# Mutating a minibinder against CymR

The target is the HTH-type transcriptional regulator CymR from Verrucomicrobiota.

Target sequence: MVLTRRSKYALRALIYLARVRGTGAVLIGEIAEKERIPKKFLEAILLELKNKGILESRRGKGGGYQLAESADKVMVGQIIRLMDGPIAPVRCVSPTAYAPCDDCPNEETCTIRVIMREIRAKICEVVDRTSLSDLVEREEQLRLAANRALSFDI

Starting binder sequence: GLSRKQRERLAFKVQEAISRVWEIGEELHELMEKYGADERSERILSRLMKIVKELFKIKHELLA

Computed backbone of the complex, before any changes:
């Protein structure tokens, strides 16, 4: 399973909004410029996130988008599912979008199904326990580490 | 009416459609960046993203 560009854009936009939280709502154009997301794709993403209660929009002067919830309550897996649908490497291990394989003779004894269930479980363990706040924190630590390397302090 | 399982099955099909339309939009956008945008390509891209927005709405209604 490959993370789509749609999910990557959504996560980049959300990380930005979490990072600048407290400065008021942010205009779409600012997000698009800062995160290098084509504006028309970003518009579709932000609208869906608003409709799902992740974002709220503000009208008028100081308008734009901002987080509707605390960043520590928004999970990466939640965003991936909103953008890309169920997290399942094959449909037969999806709890919400189940479908058998086209030519599966016996799902009960399928060893491929067993390993794909385990893969799904490990992916979910990571993405469902990683919040947007965790990503902002990790970004800051990566930035600090990069700055130390660039300062040529050995 | 439709069962929860039926609505979820349809919503997954809607999600597949979202992905297909989005991929068309991405390819068009890349071509516009490489060879130059014009009025027709901008209009088509706008229509594709409008379709994506409508498909998200349909998915939401199915899962409500």
């Amino acid at each position: 399973m490959v993370l789509t560009r749609r999910s990557k854009y959504a996560l980049r936009a959300l990380i930005y909004l979490a990072r600048v939280r407290g400065t008021g709502a942010v205009l779409i154009g600012e997000i698009a410029e800062k995160e290098r997301i084509p504006k028309k794709f970003l518009e579709a993403i932000l609208l869906e996130l608003k409709n799902k209660g992740i974002l709220e929009s503000r009208r008028g002067k100081g308008g734009g988008y901002q987080l509707a919830e605390s960043a520590d309550k928004v999970m990466v897996g939640q965003i991936i599912r909103l953008m890309d649908g169920p997290i399942a490497p094959v449909r037969c291990v999806s709890p919400t979008a189940y479908a058998p394989c086209d030519d599966c003779p016996n799902e009960e004894t399928c060893t491929i199904r067993v390993i794909m269930r385990e893969i799904r479980a490990k992916i979910c363990e990571v993405v469902d326990r990683t919040s947007l706040s965790d990503l902002v924190e990790r970004e800051e630590q990566l930035r600090l580490a990069a700055n130390r390397a660039l300062s040529f302090d050995i | 009416g439709l069962s929860r399982k039926q609505r979820e099955r349809l919503a997954f099909k809607v999600q597949e459609a979202i992905s297909r339309v989005w991929e068309i939009g991405e390819e068009l956008h890349e071509l516009m960046e490489k060879y130059g945008a014009d009025e027709r390509s901008e209009r088509i891209l706008s229509r594709l993203m409008k379709i994506v927005k409508e498909l998200f709405k349909i998915k939401h209604e199915l899962l409500a």

All structures and binding outcomes here are computer predictions, not measurements.

1. Glu8, in the binder's first helix, grazes target Thr96. Is E8N a predicted improvement or a regression over its parent, the best design so far? Neither; it performs on par. Asn8 finds no lasting partner, suggesting that the original touch matters little. The parent stays.

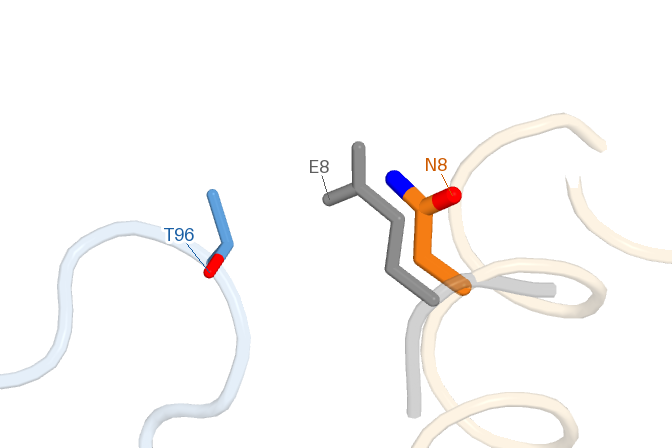
E8N beside target Thr96, with the old side chain gray, the new one orange and target residues blue. In every panel, a dashed line is a polar contact in that particular model; the text follows the consensus of the predictions, so the two can differ.

2. Binder Glu26 rests against target Arg5 and Phe41, while Glu42, in the second helix, brushes target Lys40. Do E26I and E42D improve predicted binding? No, they make it far worse and are dropped. The variant cannot be placed reliably. Removing an acid beside Arg5 may hurt, but the mutations are not separated.

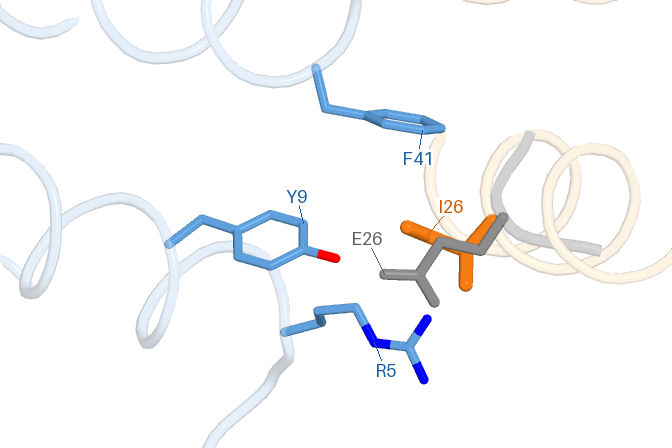
E26I with target Arg5, Tyr9 and Phe41.

3. Binder Arg9 has no stable partner, and Ser19 hydrogen-bonds to target Arg6. How do R9E and S19G change predicted binding? They boost it, making a new parent. Glu9 forms a salt bridge with target Arg91, while Gly19 only skims Arg6. Binder Glu26 also gains a bridge to target Arg5, and Glu8 settles against Thr96. Turning a like charge near Arg91 into an opposite one plausibly helps, though S19G may contribute.

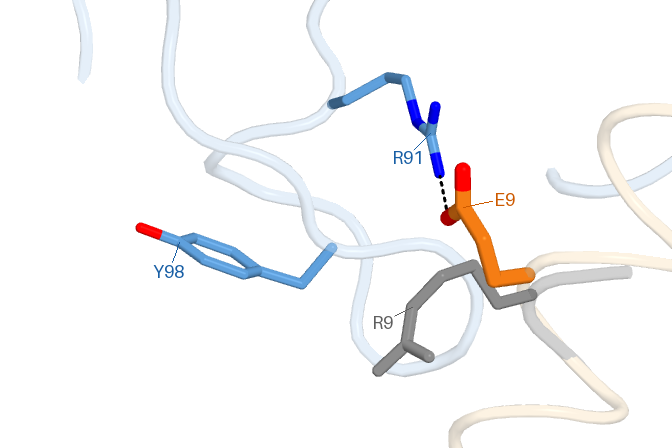
R9E with target Arg91 and Tyr98.

4. Binder Ile18 lightly touches target Arg6, and Trp22 lies across Arg6, Phe41 and Ile45. True or false: I18Y with W22Q boosts predicted affinity. False; it falls sharply, and the parent stays. No dependable complex emerges. Glutamine probably cannot replace the broad indole ring on this largely nonpolar patch, and tyrosine may add crowding.

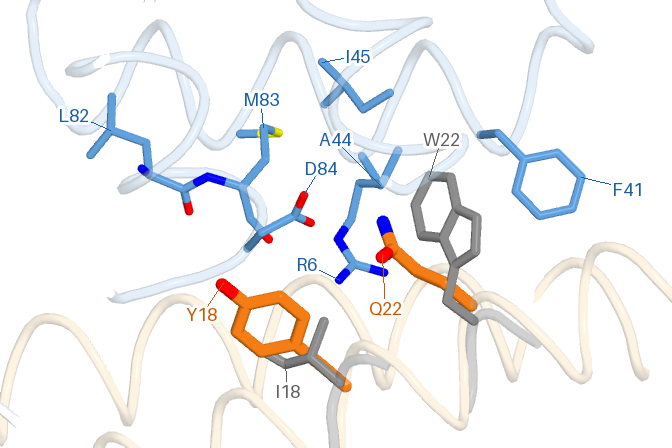
W22Q and I18Y laid onto the parent's pose, with target residues including Arg6, Phe41, Ile45 and Met83.

5. Binder Glu8 leans on target Thr96, Glu9 pairs with Arg91, Ile18 grazes Arg6 and Val52 grazes Ala44. Is combining E8D, E9K, I18S and V52N a predicted improvement or a regression? A large regression, so it is discarded. The binding mode becomes uncertain. Lys9 could repel Arg91, and polar residues at 18 and 52 might loosen the packing between the binder's helices.

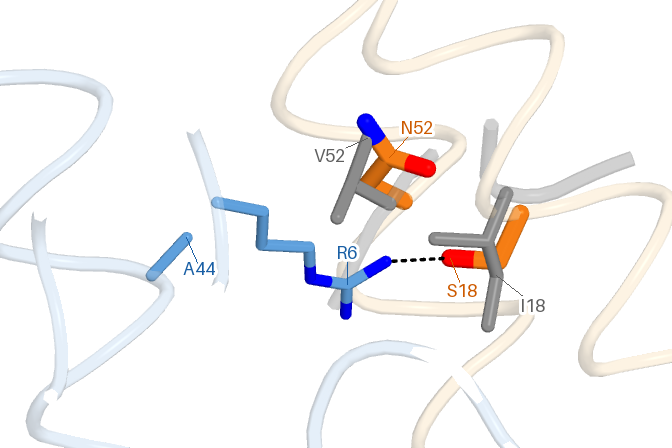
I18S and V52N with target Arg6 and Ala44.

6. Leu45, in the binder's second helix, sits against target Lys40 and Phe41. Does L45F improve predicted binding? No, it makes it worse, and leucine stays. Phe45 keeps the same partners, but neighboring binder Ser46 loses its hydrogen bond to Lys40. The bulkier ring may nudge that lysine out of reach.

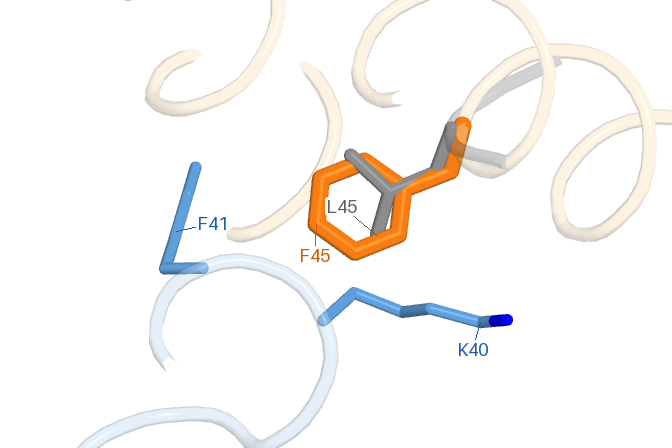
L45F with target Lys40 and Phe41.

7. Binder Glu8 rests on target Thr96. What does E8D alone do to predicted binding? It leaves it about as is, and the parent stays. The shorter Asp8 hardly reaches Thr96, again suggesting that little depends on this contact.

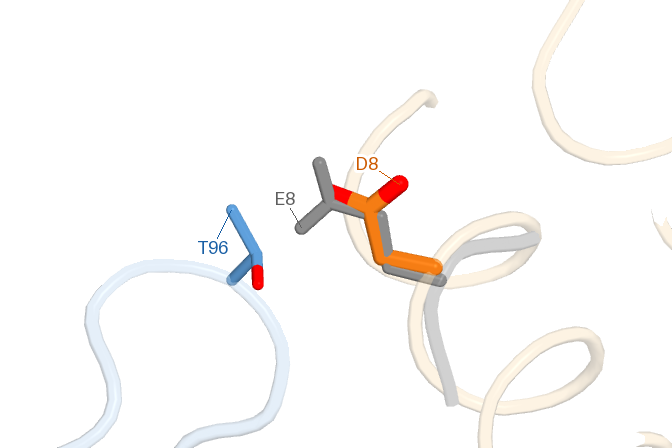
E8D beside target Thr96.

8. Phe56, in the binder's second helix, lies against target Glu48. True or false: F56H raises predicted affinity. False; it drops steeply, and phenylalanine stays. The variant has no trustworthy docked position. The Glu48 contact alone hardly explains this, but target Leu82 and Met83 are nearby, and a smaller, more polar ring probably suits them poorly.

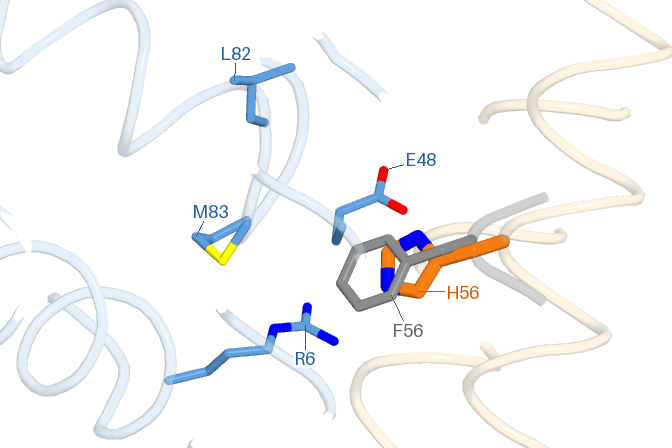
F56H with target Arg6, Glu48, Leu82 and Met83.

9. Binder Phe12 contacts target Pro86, Arg91 and Ala97; Trp22 covers Arg6, Phe41 and Ile45; Glu30 pairs with Arg5; and Met49 meets Lys40 and Phe41. Are F12Q, W22F, E30K and M49V together a predicted improvement or a regression? A severe regression, and none is kept. The model finds no convincing arrangement. Reduced nonpolar surface and a positive charge near Arg5 could both contribute.

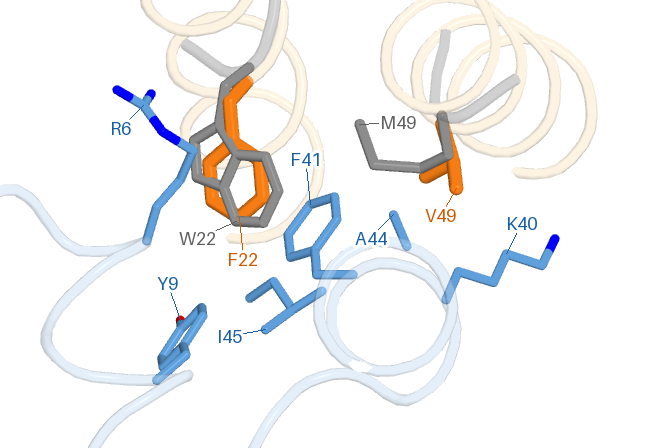
W22F and M49V with target Arg6, Tyr9, Lys40, Phe41, Ala44 and Ile45.

10. His60, near the end of the binder's second helix, touches and hydrogen-bonds to target Lys52. Does H60R improve predicted binding? Yes, and this becomes the parent. Arg60 lies along target Glu48, Asn51 and Lys52 and forms a salt bridge with Glu48, although binder Leu45 slips off Lys40. Arginine's reach and charge likely give it an advantage over histidine.

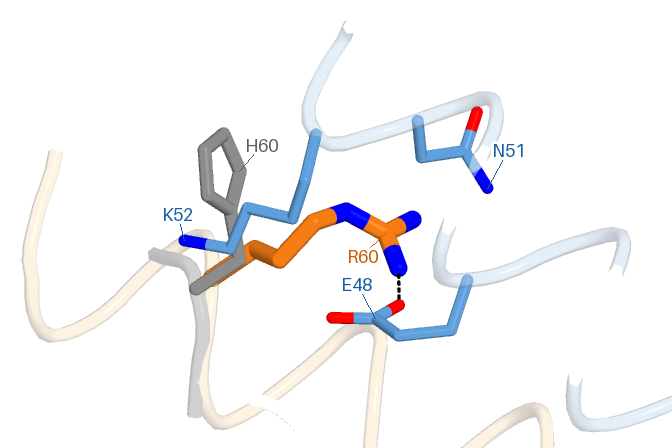
H60R with target Glu48, Asn51 and Lys52.

11. Binder Gln15 hydrogen-bonds to the backbone of target Met83 and rests on Asp84 and Gly85. Arg60 bridges to target Glu48 and touches Asn51 and Lys52. How do Q15N and R60N change predicted binding? They erode it and are dropped. Asn15 bonds to the Asp84 backbone instead, losing the packing, and Asn60 hydrogen-bonds to Glu48 and Lys52. Binder Trp22 gains contact with target Tyr9, and Glu42 with Lys40, but apparently these do not offset the shortened side chains.

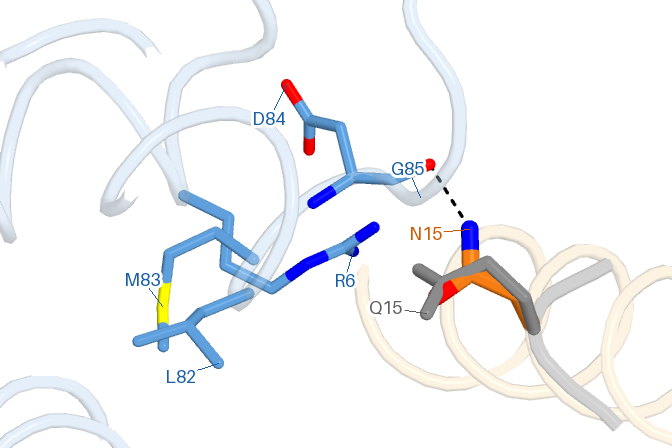
Q15N with target Arg6, Leu82, Met83, Asp84 and Gly85.

12. Binder Glu8 skims target Thr96 and Gly19 skims Arg6. Glu26 and Glu30 both pair with target Arg5, and Glu26 also touches Phe41. True or false: E8Q, G19S, E26R and E30D together boost predicted affinity. False; it plunges, and the parent stays. No reliable pose results. Repulsion between Arg26 and target Arg5 is a plausible cause, though it is not tested alone.

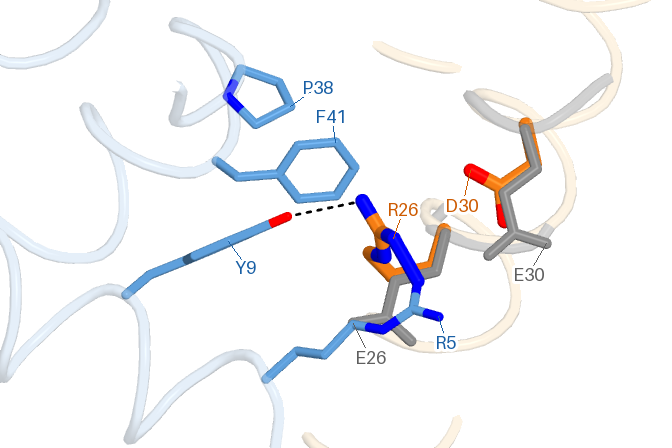
E26R and E30D with target Arg5, Tyr9, Pro38 and Phe41.

13. Lys53, in the binder's second helix, rests on target Ala44 and Leu47. Is K53N a predicted improvement or a regression? An improvement, and it is carried forward. Asn53 keeps both partners and adds a hydrogen bond to the Ala44 backbone. Binder Met49 now reaches Ala44 and Leu45 regains Lys40, while Glu30 loses its bridge to Arg5 and Arg60 lies less snugly on Glu48. The short amide may let the helix seat closer.

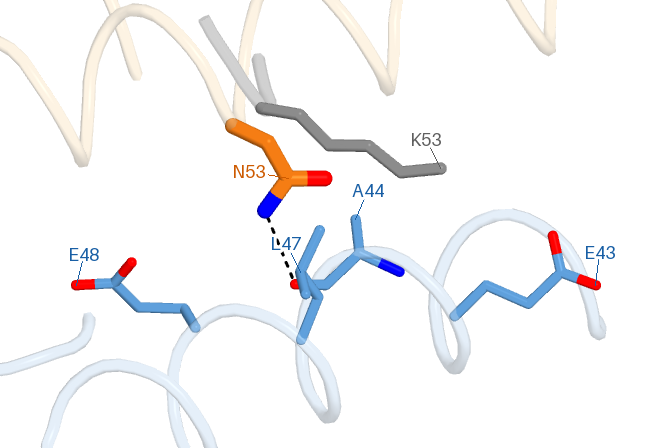
K53N with target Glu43, Ala44, Leu47 and Glu48.

14. Ser3, in the binder's opening loop, has no regular target partner; Asn53 bonds to the backbone of target Ala44 and touches Leu47. Do S3T and N53K improve predicted binding? No, they weaken it and are not kept. Thr3 stays uninvolved, while Lys53 loses the hydrogen bond and binder Met49 leaves Ala44. Binder Glu30, Glu42 and Arg60 gain contacts, yet the result fits a preference for asparagine at 53.

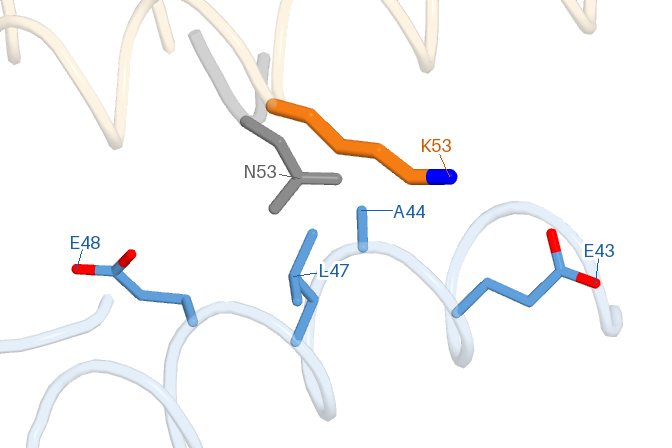
N53K with target Glu43, Ala44, Leu47 and Glu48.

15. Binder Ile18 grazes target Arg6 and Gly25 grazes Phe41. Trp22 spans target Arg6, Tyr9, Phe41 and Ile45, and Leu45 meets Lys40 and Phe41. How do I18F, W22F, G25D and L45H change predicted binding? They erode it badly, and the parent stays. The complex is too uncertain to read. A smaller ring at 22 and polar groups around Phe41 may spoil the nonpolar fit.

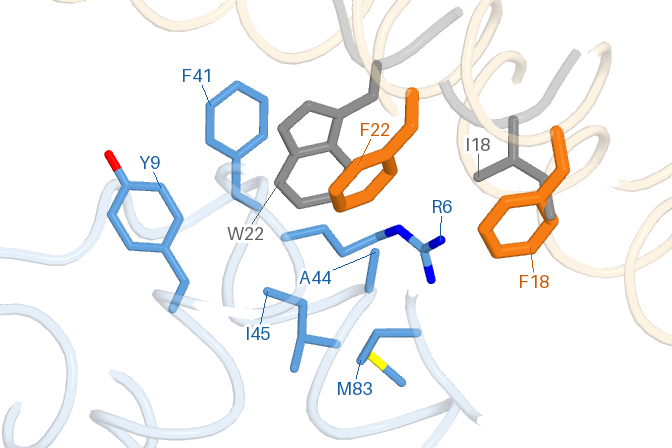
W22F and I18F with target Arg6, Tyr9, Phe41, Ala44, Ile45 and Met83.

16. Binder Glu8 touches target Thr96, Phe12 meets Arg91 and Ala97, Asn53 bonds to Ala44, and Arg60 pairs with Glu48. True or false: E8R, F12D, N53K and R60D together raise predicted affinity. False; it goes down, and all are dropped. Arg8 only brushes target Pro86 and Thr96, and Asp12 retains just Ala97. Lys53 trades its backbone bond for a bridge to target Glu43, while Asp60 pairs with Lys52 but sits near the like-charged Glu48. Binder Glu16 replaces Glu9 at Arg91, and Glu30 regains Arg5. New salt bridges seem not to repay the losses.

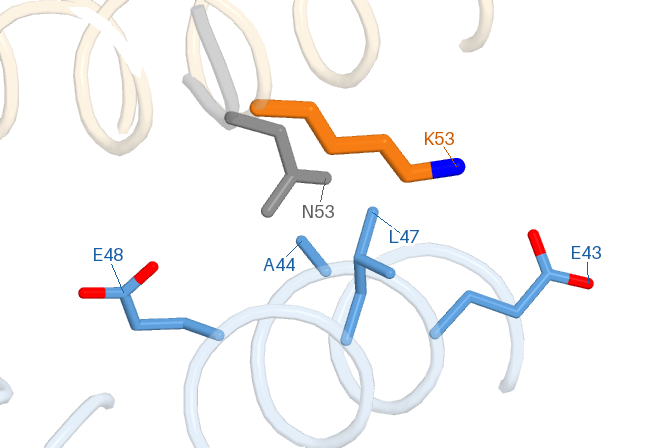
N53K with target Glu43, Ala44, Leu47 and Glu48.

17. Binder Glu8 lies against target Thr96. On the present parent, is E8N a predicted improvement or a regression? Neither; it performs on par and is not adopted. Asn8 now hydrogen-bonds to the Thr96 backbone, but such a peripheral bond may be worth little more than one to water.

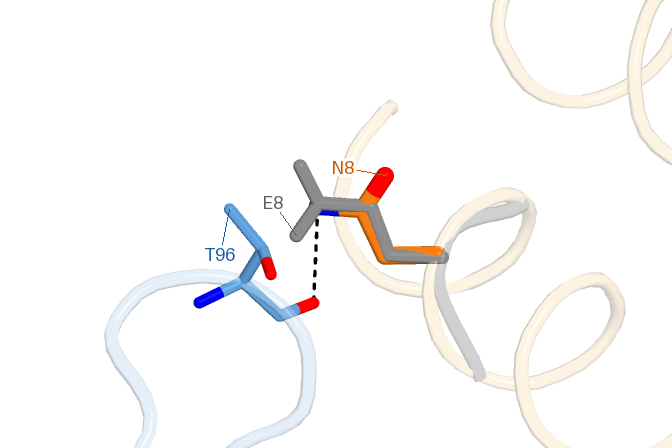
E8N beside target Thr96.

18. Binder Phe12 rests on target Arg91 and Ala97, and Arg20 has no consistent partner. Do F12Y and R20A improve predicted binding? No, they are roughly neutral, and the parent stays. Tyr12 keeps the same contacts and Ala20 makes none, suggesting that either aromatic ring serves at 12.

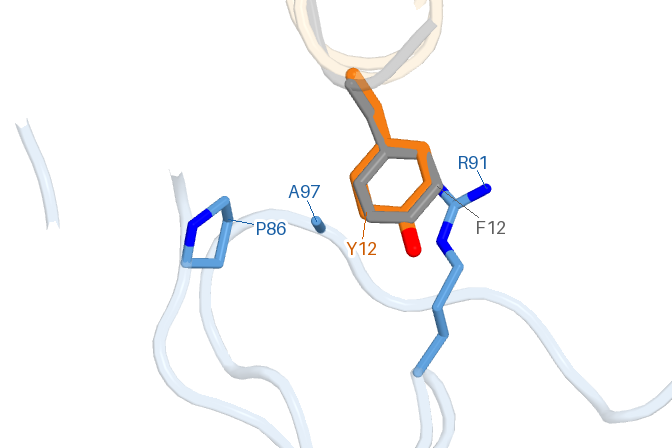
F12Y with target Pro86, Arg91 and Ala97.

19. Binder Glu8 touches target Thr96, Phe12 meets Arg91 and Ala97, Leu31 has no lasting partner, and Arg60 pairs with Glu48 while touching Asn51 and Lys52. How do E8N, F12Y, L31K and R60G change predicted binding? They boost it, and all are kept. Asn8 bonds to the Thr96 backbone and Tyr12 adds target Pro86, while Lys31 and Gly60 engage nothing. The contacts do not readily explain the gain: E8N and F12Y appeared in neutral variants, and Arg60's bridge is gone. No single mutation can be credited.

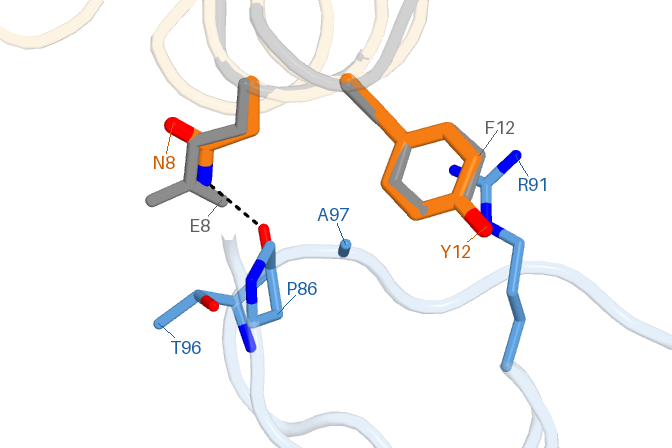
F12Y and E8N with target Pro86, Arg91, Thr96 and Ala97.

This last variant is the best overall, with a confidently modelled interface and far better predicted binding than the start. It carries E8N, R9E, F12Y, S19G, L31K, K53N and H60G.

Final binder sequence: GLSRKQRNELAYKVQEAIGRVWEIGEELHEKMEKYGADERSERILSRLMKIVNELFKIKGELLA

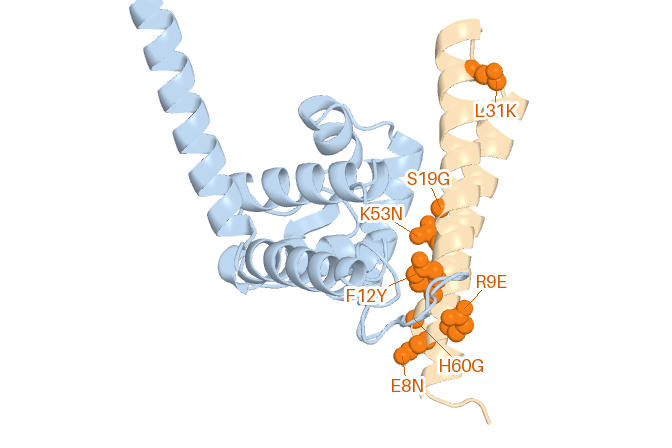
The final complex, with the target pale blue, the binder pale orange and side chains that differ from the start as orange spheres.

The predictions favor a binder that covers the target's Phe41, Ile45 and Ala44 with nonpolar side chains, chiefly Trp22, Leu45 and Met49, with His29 alongside at Pro38 and Phe41. They also favor Phe56 against target Glu48 and Met83, and phenylalanine or tyrosine at 12 by the Pro86–Ala97 loop.

Around this core, the preferred designs place binder Glu9 against target Arg91 and Glu26 against Arg5. They hydrogen-bond to the target backbone through Gln15 to Met83, Asn53 to Ala44 and Lys59 to Leu82, while Ser46 bonds to Lys40. Position 8 is tolerant. At 60, arginine outperforms histidine, yet the best design manages with glycine.

The predictions argue directly against histidine at 56, phenylalanine at 45 and lysine at 53. Replacing Trp22, shortening Gln15 and putting positive charges opposite the target's arginines also look unwise, although that evidence comes from combined mutations.